# Nanobody changes at an arginine and its neighbouring nonpolar patch

A loop arginine stands out beside a patch of methionine and phenylalanine side chains on the target, a pyridoxamine 5'-phosphate oxidase N-terminal domain-containing protein from Eubacteriales. The structures and binding effects described here are model predictions, and experiments might show something different.

Target sequence: MKNLENVKKLFQDRESVKIFSTVSKEGEIHSIVAGSIMVIDDDTMAVAEVFMNTTCANLENNNKAALLAVKGMESYLVNATMQKRHTDGQLYDNVAKQFAAMNMQIKSVITFTIDKIYDESAGPNGGKQLF

Starting nanobody sequence: QVQLQESGGGLVQAGGSLRLSCAASGSLLQIFGDGWYRQAPGKEREFVAAIFDTGITRYADSVKGRFTISRDNAKNTVYLQMNSLKPEDTAVYYCAVLMLLGKAVRYWGQGTQVTVSS

Computed backbone of the complex, before any changes:
Amino acid sequence: MKNLENVKKLFQDRESVKIFSTVSKEGEIHSIVAGSIMVIDDDTMAVAEVFMNTTCANLENNNKAALLAVKGMESYLVNATMQKRHTDGQLYDNVAKQFAAMNMQIKSVITFTIDKIYDESAGPNGGKQLF
Amino acid sequence: QVQLQESGGGLVQAGGSLRLSCAASGSLLQIFGDGWYRQAPGKEREFVAAIFDTGITRYADSVKGRFTISRDNAKNTVYLQMNSLKPEDTAVYYCAVLMLLGKAVRYWGQGTQVTVSS
Repeated sequence: MKNLENVKKLFQDRESVKIFSTVSKEGEIHSIVAGSIMVIDDDTMAVAEVFMNTTCANLENNNKAALLAVKGMESYLVNATMQKRHTDGQLYDNVAKQFAAMNMQIKSVITFTIDKIYDESAGPNGGKQLF
Repeated sequence: QVQLQESGGGLVQAGGSLRLSCAASGSLLQIFGDGWYRQAPGKEREFVAAIFDTGITRYADSVKGRFTISRDNAKNTVYLQMNSLKPEDTAVYYCAVLMLLGKAVRYWGQGTQVTVSS
């Protein structure tokens, strides 16, 4: 918990690469670049669903996901469990409004409960569990 | 706490071209895209174009094929190339950013005037 601010900052940084990974029914790992990853609070992350057919099919079968942020040598991995795929309500409405202002429709906002956080930065702390 | 500054507006003949720029500085957290809006006298501010960090672009129907949005990530600058300009394109042009966990407040620059004479 003490290092959550650095994790939050990296996931919120426009310049970080954000990767969203899911697992198929057959155990195949599927990864996409997902710049819409959001930090909701200390326990919750979210992703806006725009173009995620395979990713969303995987989540229907296996609710485990991995969220990775990378910038230079700094990297954090969040192992998470899908909480809900929101198509209405305040969180969905607020996010959808921002995308709609830029002439883009979103299908849902998917929330995740944080299970574990790892420091994956290059160097001696790589692989260290932070949460 | 992002700061936006539009530039590149001016007076141009119908059929001409202009390139608008919007430089961004300050805190760039929680931003996933950039857009352009315009407001003509007596009209509501309307969407013109957007570019998302994925590279996807969107355009208002009235500008498709004539306007092109692009971004230089190294300079934190978004551009709007406006070709085949019409008198109906006359407006103050504003840039804006997409905030993923947006509040009621949108971030706008001060605007740049584009005037297209017939």

Numbering is sequential along each chain and follows no antibody scheme. At the start, binder D34 and D53 form salt bridges with that arginine, target R14, while binder F52 and L98 lie against target F99 and M102. Each round alters the parent, the best design so far.

## Round 1: L28N and F32Q

Together, the CDR1 changes L28N and F32Q are predicted to weaken binding greatly. In the parent, binder L28 grazes target R14, and binder F32 rests on target G35 and F99. The variant cannot be placed reliably, so lost nonpolar contact is only a possible cause. Neither change is kept.

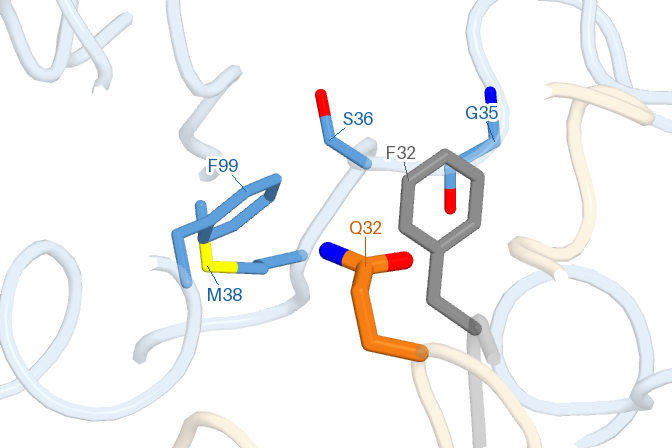
Binder F32Q near target G35, S36, M38 and F99, with the old side chain gray, the new one orange and target residues blue. The close-ups each come from a single predicted structure, whose polar contacts are dashed; the text follows the consensus of the predictions, so the two can differ.

## Round 2: F52S and A96G

With F52S in CDR2 and A96G in CDR3, the modelled interaction gets much weaker. Binder F52 covers target F99, M102 and M104, whereas serine only brushes the methionines. Binder position 96 loses a faint contact with target M102, and binder D53 releases target R14. Uncovering the nonpolar patch plausibly contributes, although neither change is isolated. The parent stays.

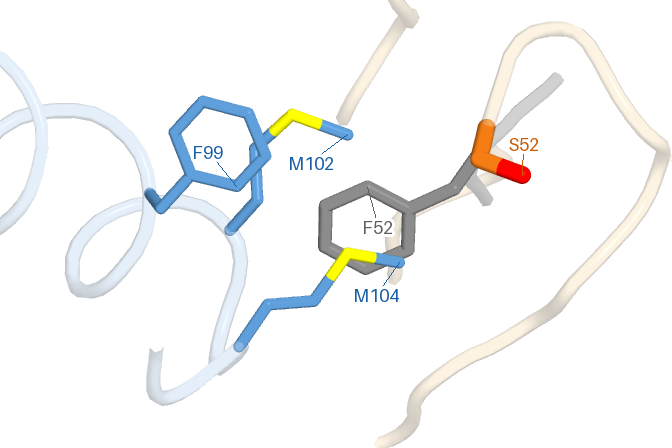
Binder F52S beside target F99, M102 and M104.

## Round 3: A50L and L100V

The pair A50L and L100V is predicted to be very harmful and is dropped. In the parent, A50 of CDR2 meets target M102, and L100 of CDR3 spans target S36, M38 and F99. Leucine may crowd the first site or valine fall short at the second, but no dependable structure settles this.

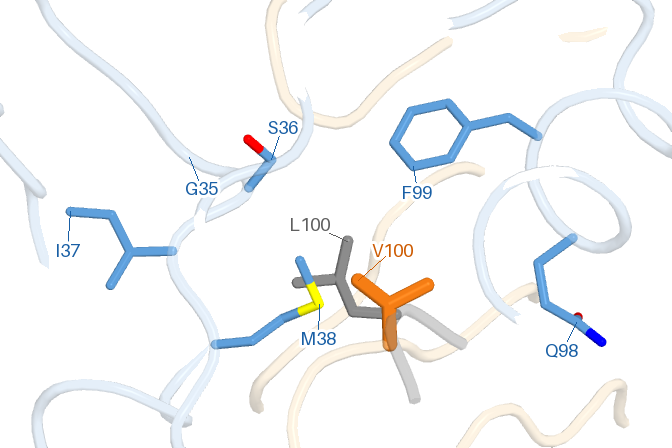
Binder L100V, laid onto the parent's pose, near target S36, M38 and F99.

## Round 4: V97W

V97W alone is predicted to weaken binding sharply, so the parent stands. This CDR3 valine lies just within reach of target M102. The variant's placement is uncertain; tryptophan may be too bulky for the base of the loop.

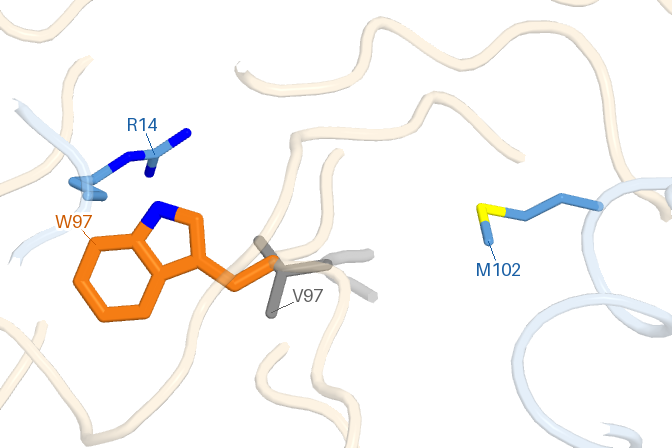
Binder V97W with target R14 and M102.

## Round 5: L29D

L29D in CDR1 is predicted to be helpful and is carried forward. The leucine skims target Q12, and the aspartate skims target Q12 and D13. Elsewhere, binder L28 settles against target R14, and binder M99 gains a backbone hydrogen bond to target Q98. The aspartate's light contacts explain little, so the benefit may be indirect.

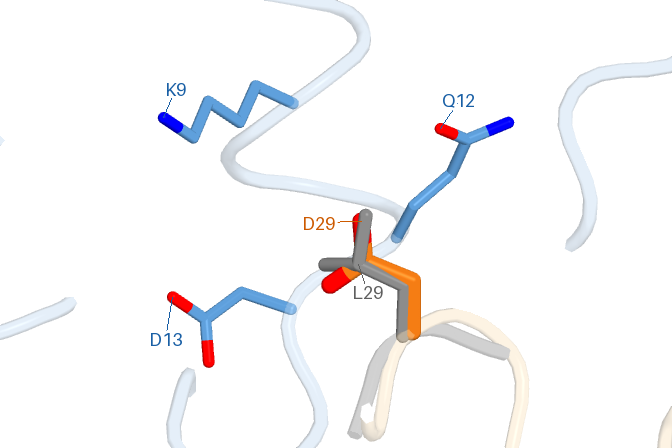
Binder L29D near target K9, Q12 and D13.

## Round 6: G33D and V97W

Combining G33D with V97W makes the modelled interaction far weaker, and both are discarded. In the parent, G33 of CDR1 lightly touches target R14, as binder V97 does target M102. No reliable complex emerges. Since V97W is predicted to be harmful alone, the aspartate's own effect remains unknown.

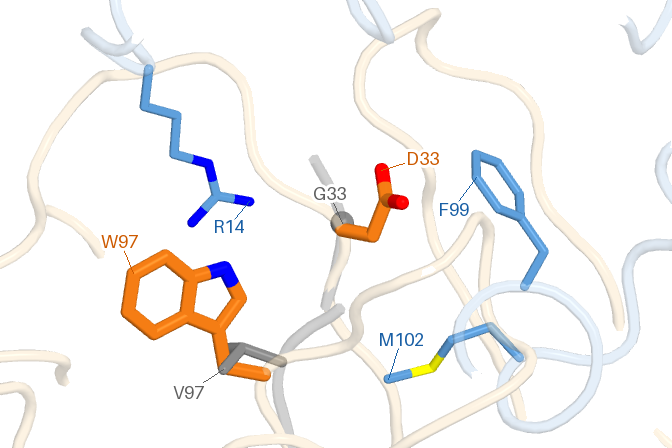
Binder G33D and V97W, laid onto the parent's pose, with target R14, F99 and M102.

## Round 7: D34S and F52Q

D34S with F52Q is predicted to be strongly harmful. Serine in CDR1 gives up the salt bridge to target R14, and glutamine in CDR2 retains target M104 but leaves F99 and M102. The binder shifts, and new contacts from its F32 and Y37 apparently fail to compensate. Either loss could be responsible, and the parent is retained.

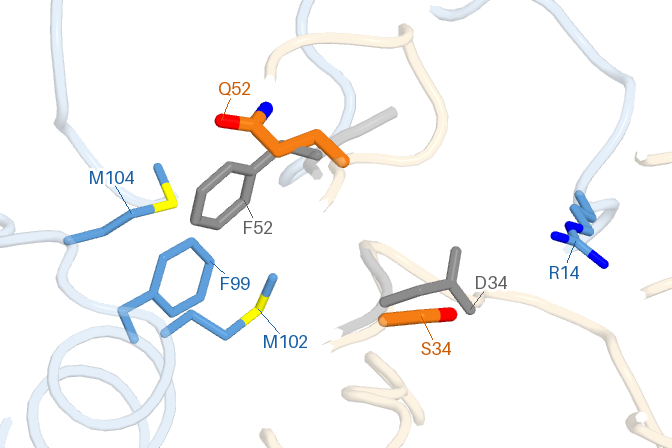
Binder F52Q and D34S with target R14, F99, M102 and M104.

## Round 8: Q30N and F32V

Q30N and F32V, both in CDR1, are predicted to strengthen binding and enter the parent. Binder N30 preserves the packing and backbone-to-backbone hydrogen bond with target Q12. Where binder F32 lay against target G35, S36 and F99, valine only grazes target R14 and G35. Binder M99 also loses its bond to target Q98. These contacts do not explain the gain, but the ring at position 32 appears dispensable.

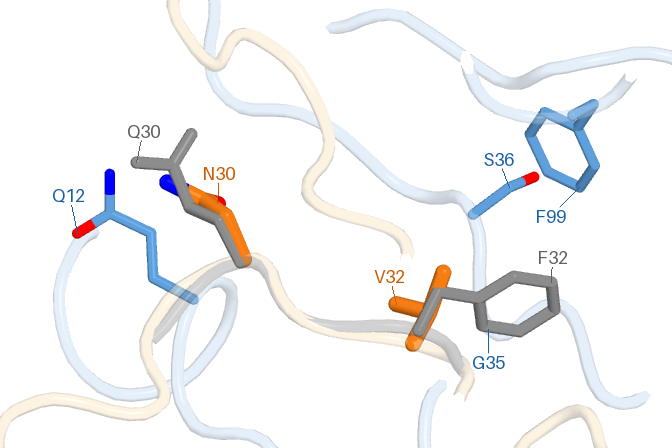
Binder F32V and Q30N with target Q12, G35, S36 and F99.

## Round 9: N30I and G102D

The modelled interaction becomes much weaker with N30I and G102D, which are set aside. Binder I30 still touches target Q12 but lacks the backbone hydrogen bond. In CDR3, binder position 102 trades a backbone hydrogen bond to target N94 for contact with target I40. Both loops may be rearranging, and a carboxylate beside isoleucine could be costly; new backbone bonds elsewhere seem insufficient.

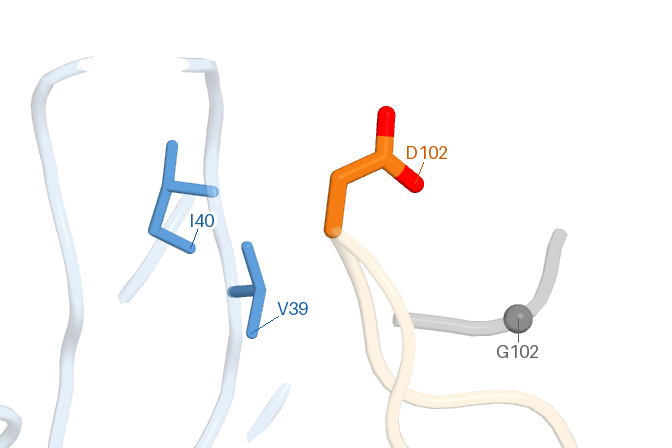
Binder G102D near target V39 and I40, with the parent laid onto the new pose.

## Round 10: D53N and K103S

D53N plus K103S is predicted to weaken binding substantially, leaving the parent in place. In CDR2, asparagine stays against target R14, but a hydrogen bond replaces the salt bridge. In CDR3, binder position 103 merely moves its glancing contact from target Q98 to N94. Lost charge pairing is the likelier cause, though it is not tested alone.

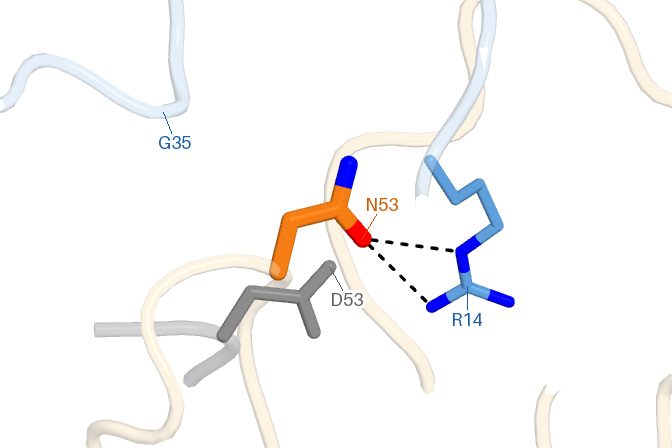
Binder D53N beside target R14 and G35.

## Round 11: D34M and D53N

Making D34M and D53N together is predicted to be very harmful, and neither is adopted. Both binder aspartates pair with target R14 in the parent, and both replacements are neutral. The variant has no trustworthy placement, which would fit a role for these charges in anchoring the binder.

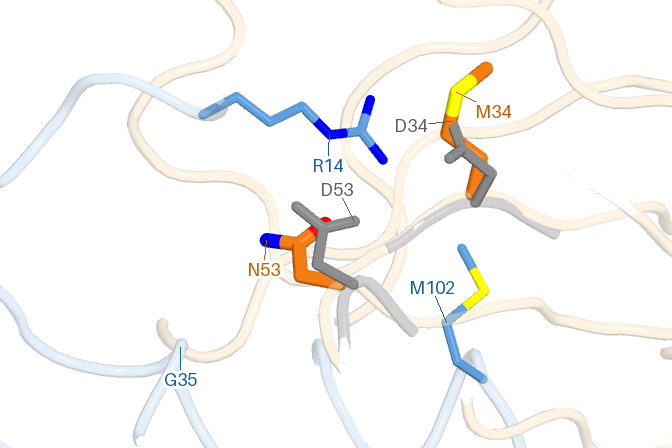
Binder D53N and D34M, laid onto the parent's pose, with target R14, G35 and M102.

## Round 12: G33A

G33A is predicted to be harmless but no real improvement, so the parent keeps glycine. Alanine retains the light touch on target R14 and adds another on target M102. Other contacts come and go: binder A104 gains target N94 and V95, for example, while binder L28 leaves target R14. There seems to be room for a methyl group here.

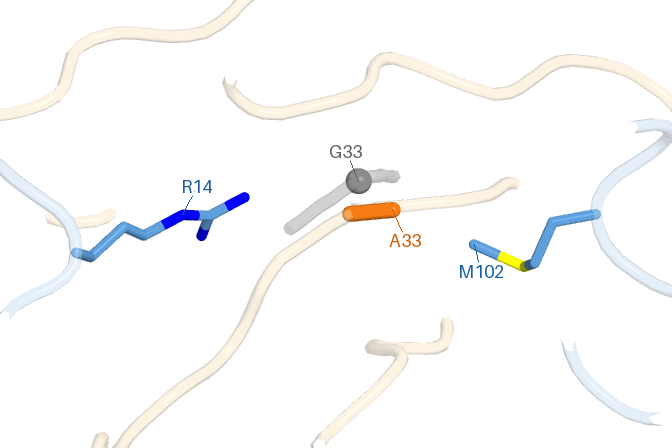
Binder G33A with target R14 and M102.

## Round 13: G33A and D34M

When G33A is joined by D34M, the modelled interaction gets far weaker, and the pair is rejected. Methionine cannot form the salt bridge and only skims target R14 and M102. The binder shifts, and its D53 also loses the bridge to target R14. Because G33A alone makes little difference, the result points to D34M, probably through loss of the charge.

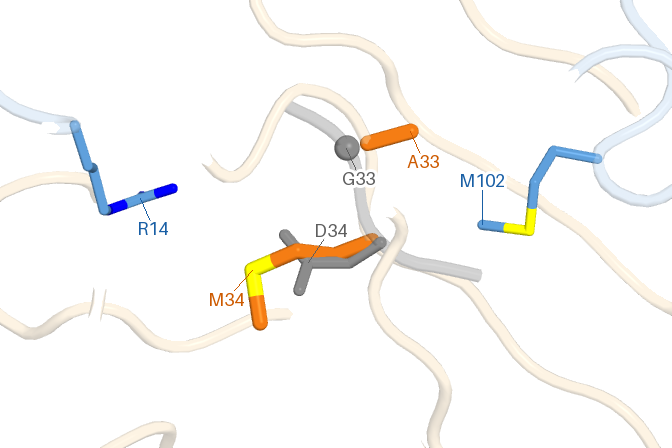
Binder D34M and G33A with target R14 and M102.

## Round 14: K103S and R106L

The CDR3 changes K103S and R106L are predicted to strengthen binding, and both are kept. Binder position 103 loses its faint contact with target Q98. Binder R106 has no lasting partner, but leucine rests on target A101 and M102. Binder M99 and A104 gain backbone hydrogen bonds to target Q98, and binder V105 meets target K97. Wider cover of the nonpolar patch is a plausible reason, although the changes are not separated.

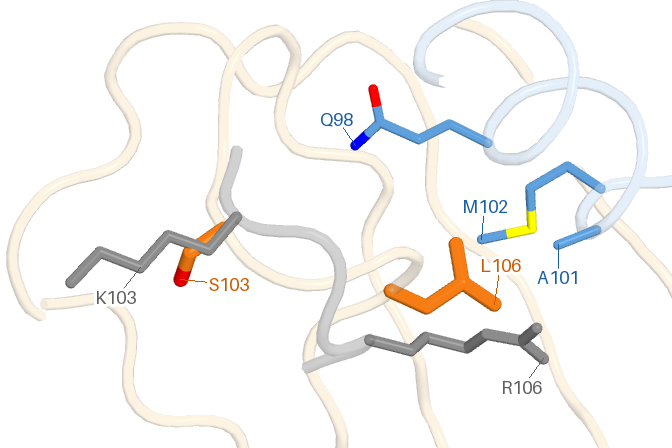
Binder R106L and K103S with target Q98, A101 and M102.

## Round 15: D29K and D34N

D29K with D34N is predicted to weaken binding greatly, and the parent remains. In this parent, binder D29 forms a salt bridge with target K9 and lies against target Q12; lysine only brushes target Q12 and R14. Binder N34 lacks the bridge to target R14, the pose shifts, and binder D53 loses its bridge too. Repulsion from target K9 and lost pairing with the arginine may both contribute.

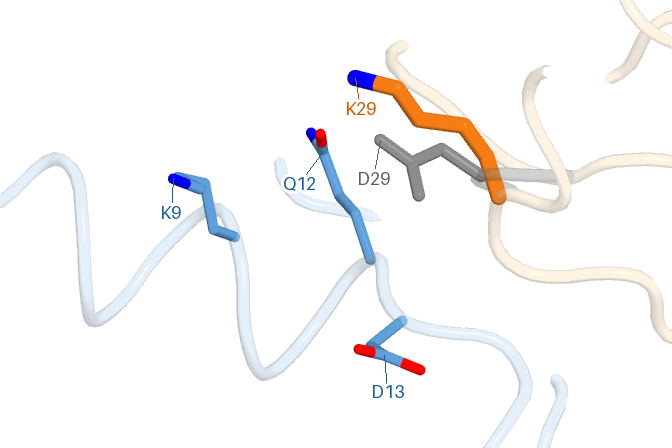
Binder D29K near target K9, Q12 and D13.

## The design with L29D, Q30N, F32V, K103S and R106L

The best design carries the changes from rounds 5, 8 and 14. Its modelled interaction is much stronger than that of the starting nanobody, and its interface is predicted with confidence.

Final sequence: QVQLQESGGGLVQAGGSLRLSCAASGSLDNIVGDGWYRQAPGKEREFVAAIFDTGITRYADSVKGRFTISRDNAKNTVYLQMNSLKPEDTAVYYCAVLMLLGSAVLYWGQGTQVTVSS

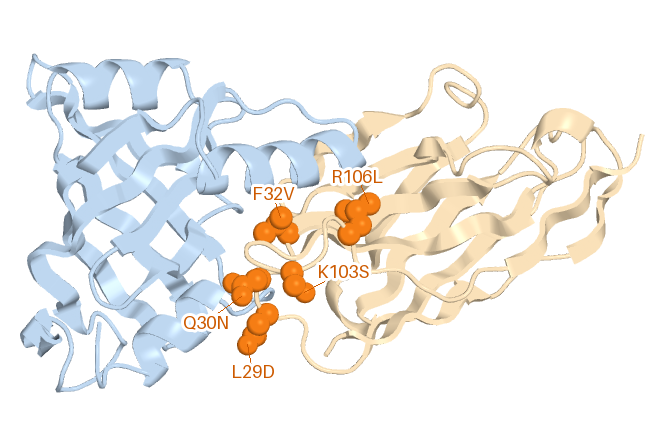
The whole final complex, with the target pale blue, the binder pale orange and side chains that differ from the start as orange spheres.

## What this target wants from a binder

The predictions favor aspartates at binder positions 34 and 53, paired with target R14. Every variant lacking either fares far worse, with the clearest evidence at 34. Aspartate is also favored at binder position 29, near target K9, while glutamine or asparagine at 30 retains the backbone bond to target Q12.

Around target F99, M102 and M104, the favored surface is nonpolar: an aromatic ring at binder position 52, supported by binder F47, A50, I56, L98 and L106. Binder L100 and L101 cover target M38, and the CDR3 backbone bonds to target Q98. Several of these roles rest on modelled contacts alone.

The predictions argue against neutralizing the acids around target R14 and against tryptophan at binder position 97. Less directly, since these come only in paired changes, they also disfavor a polar replacement at binder position 52 and lysine at 29.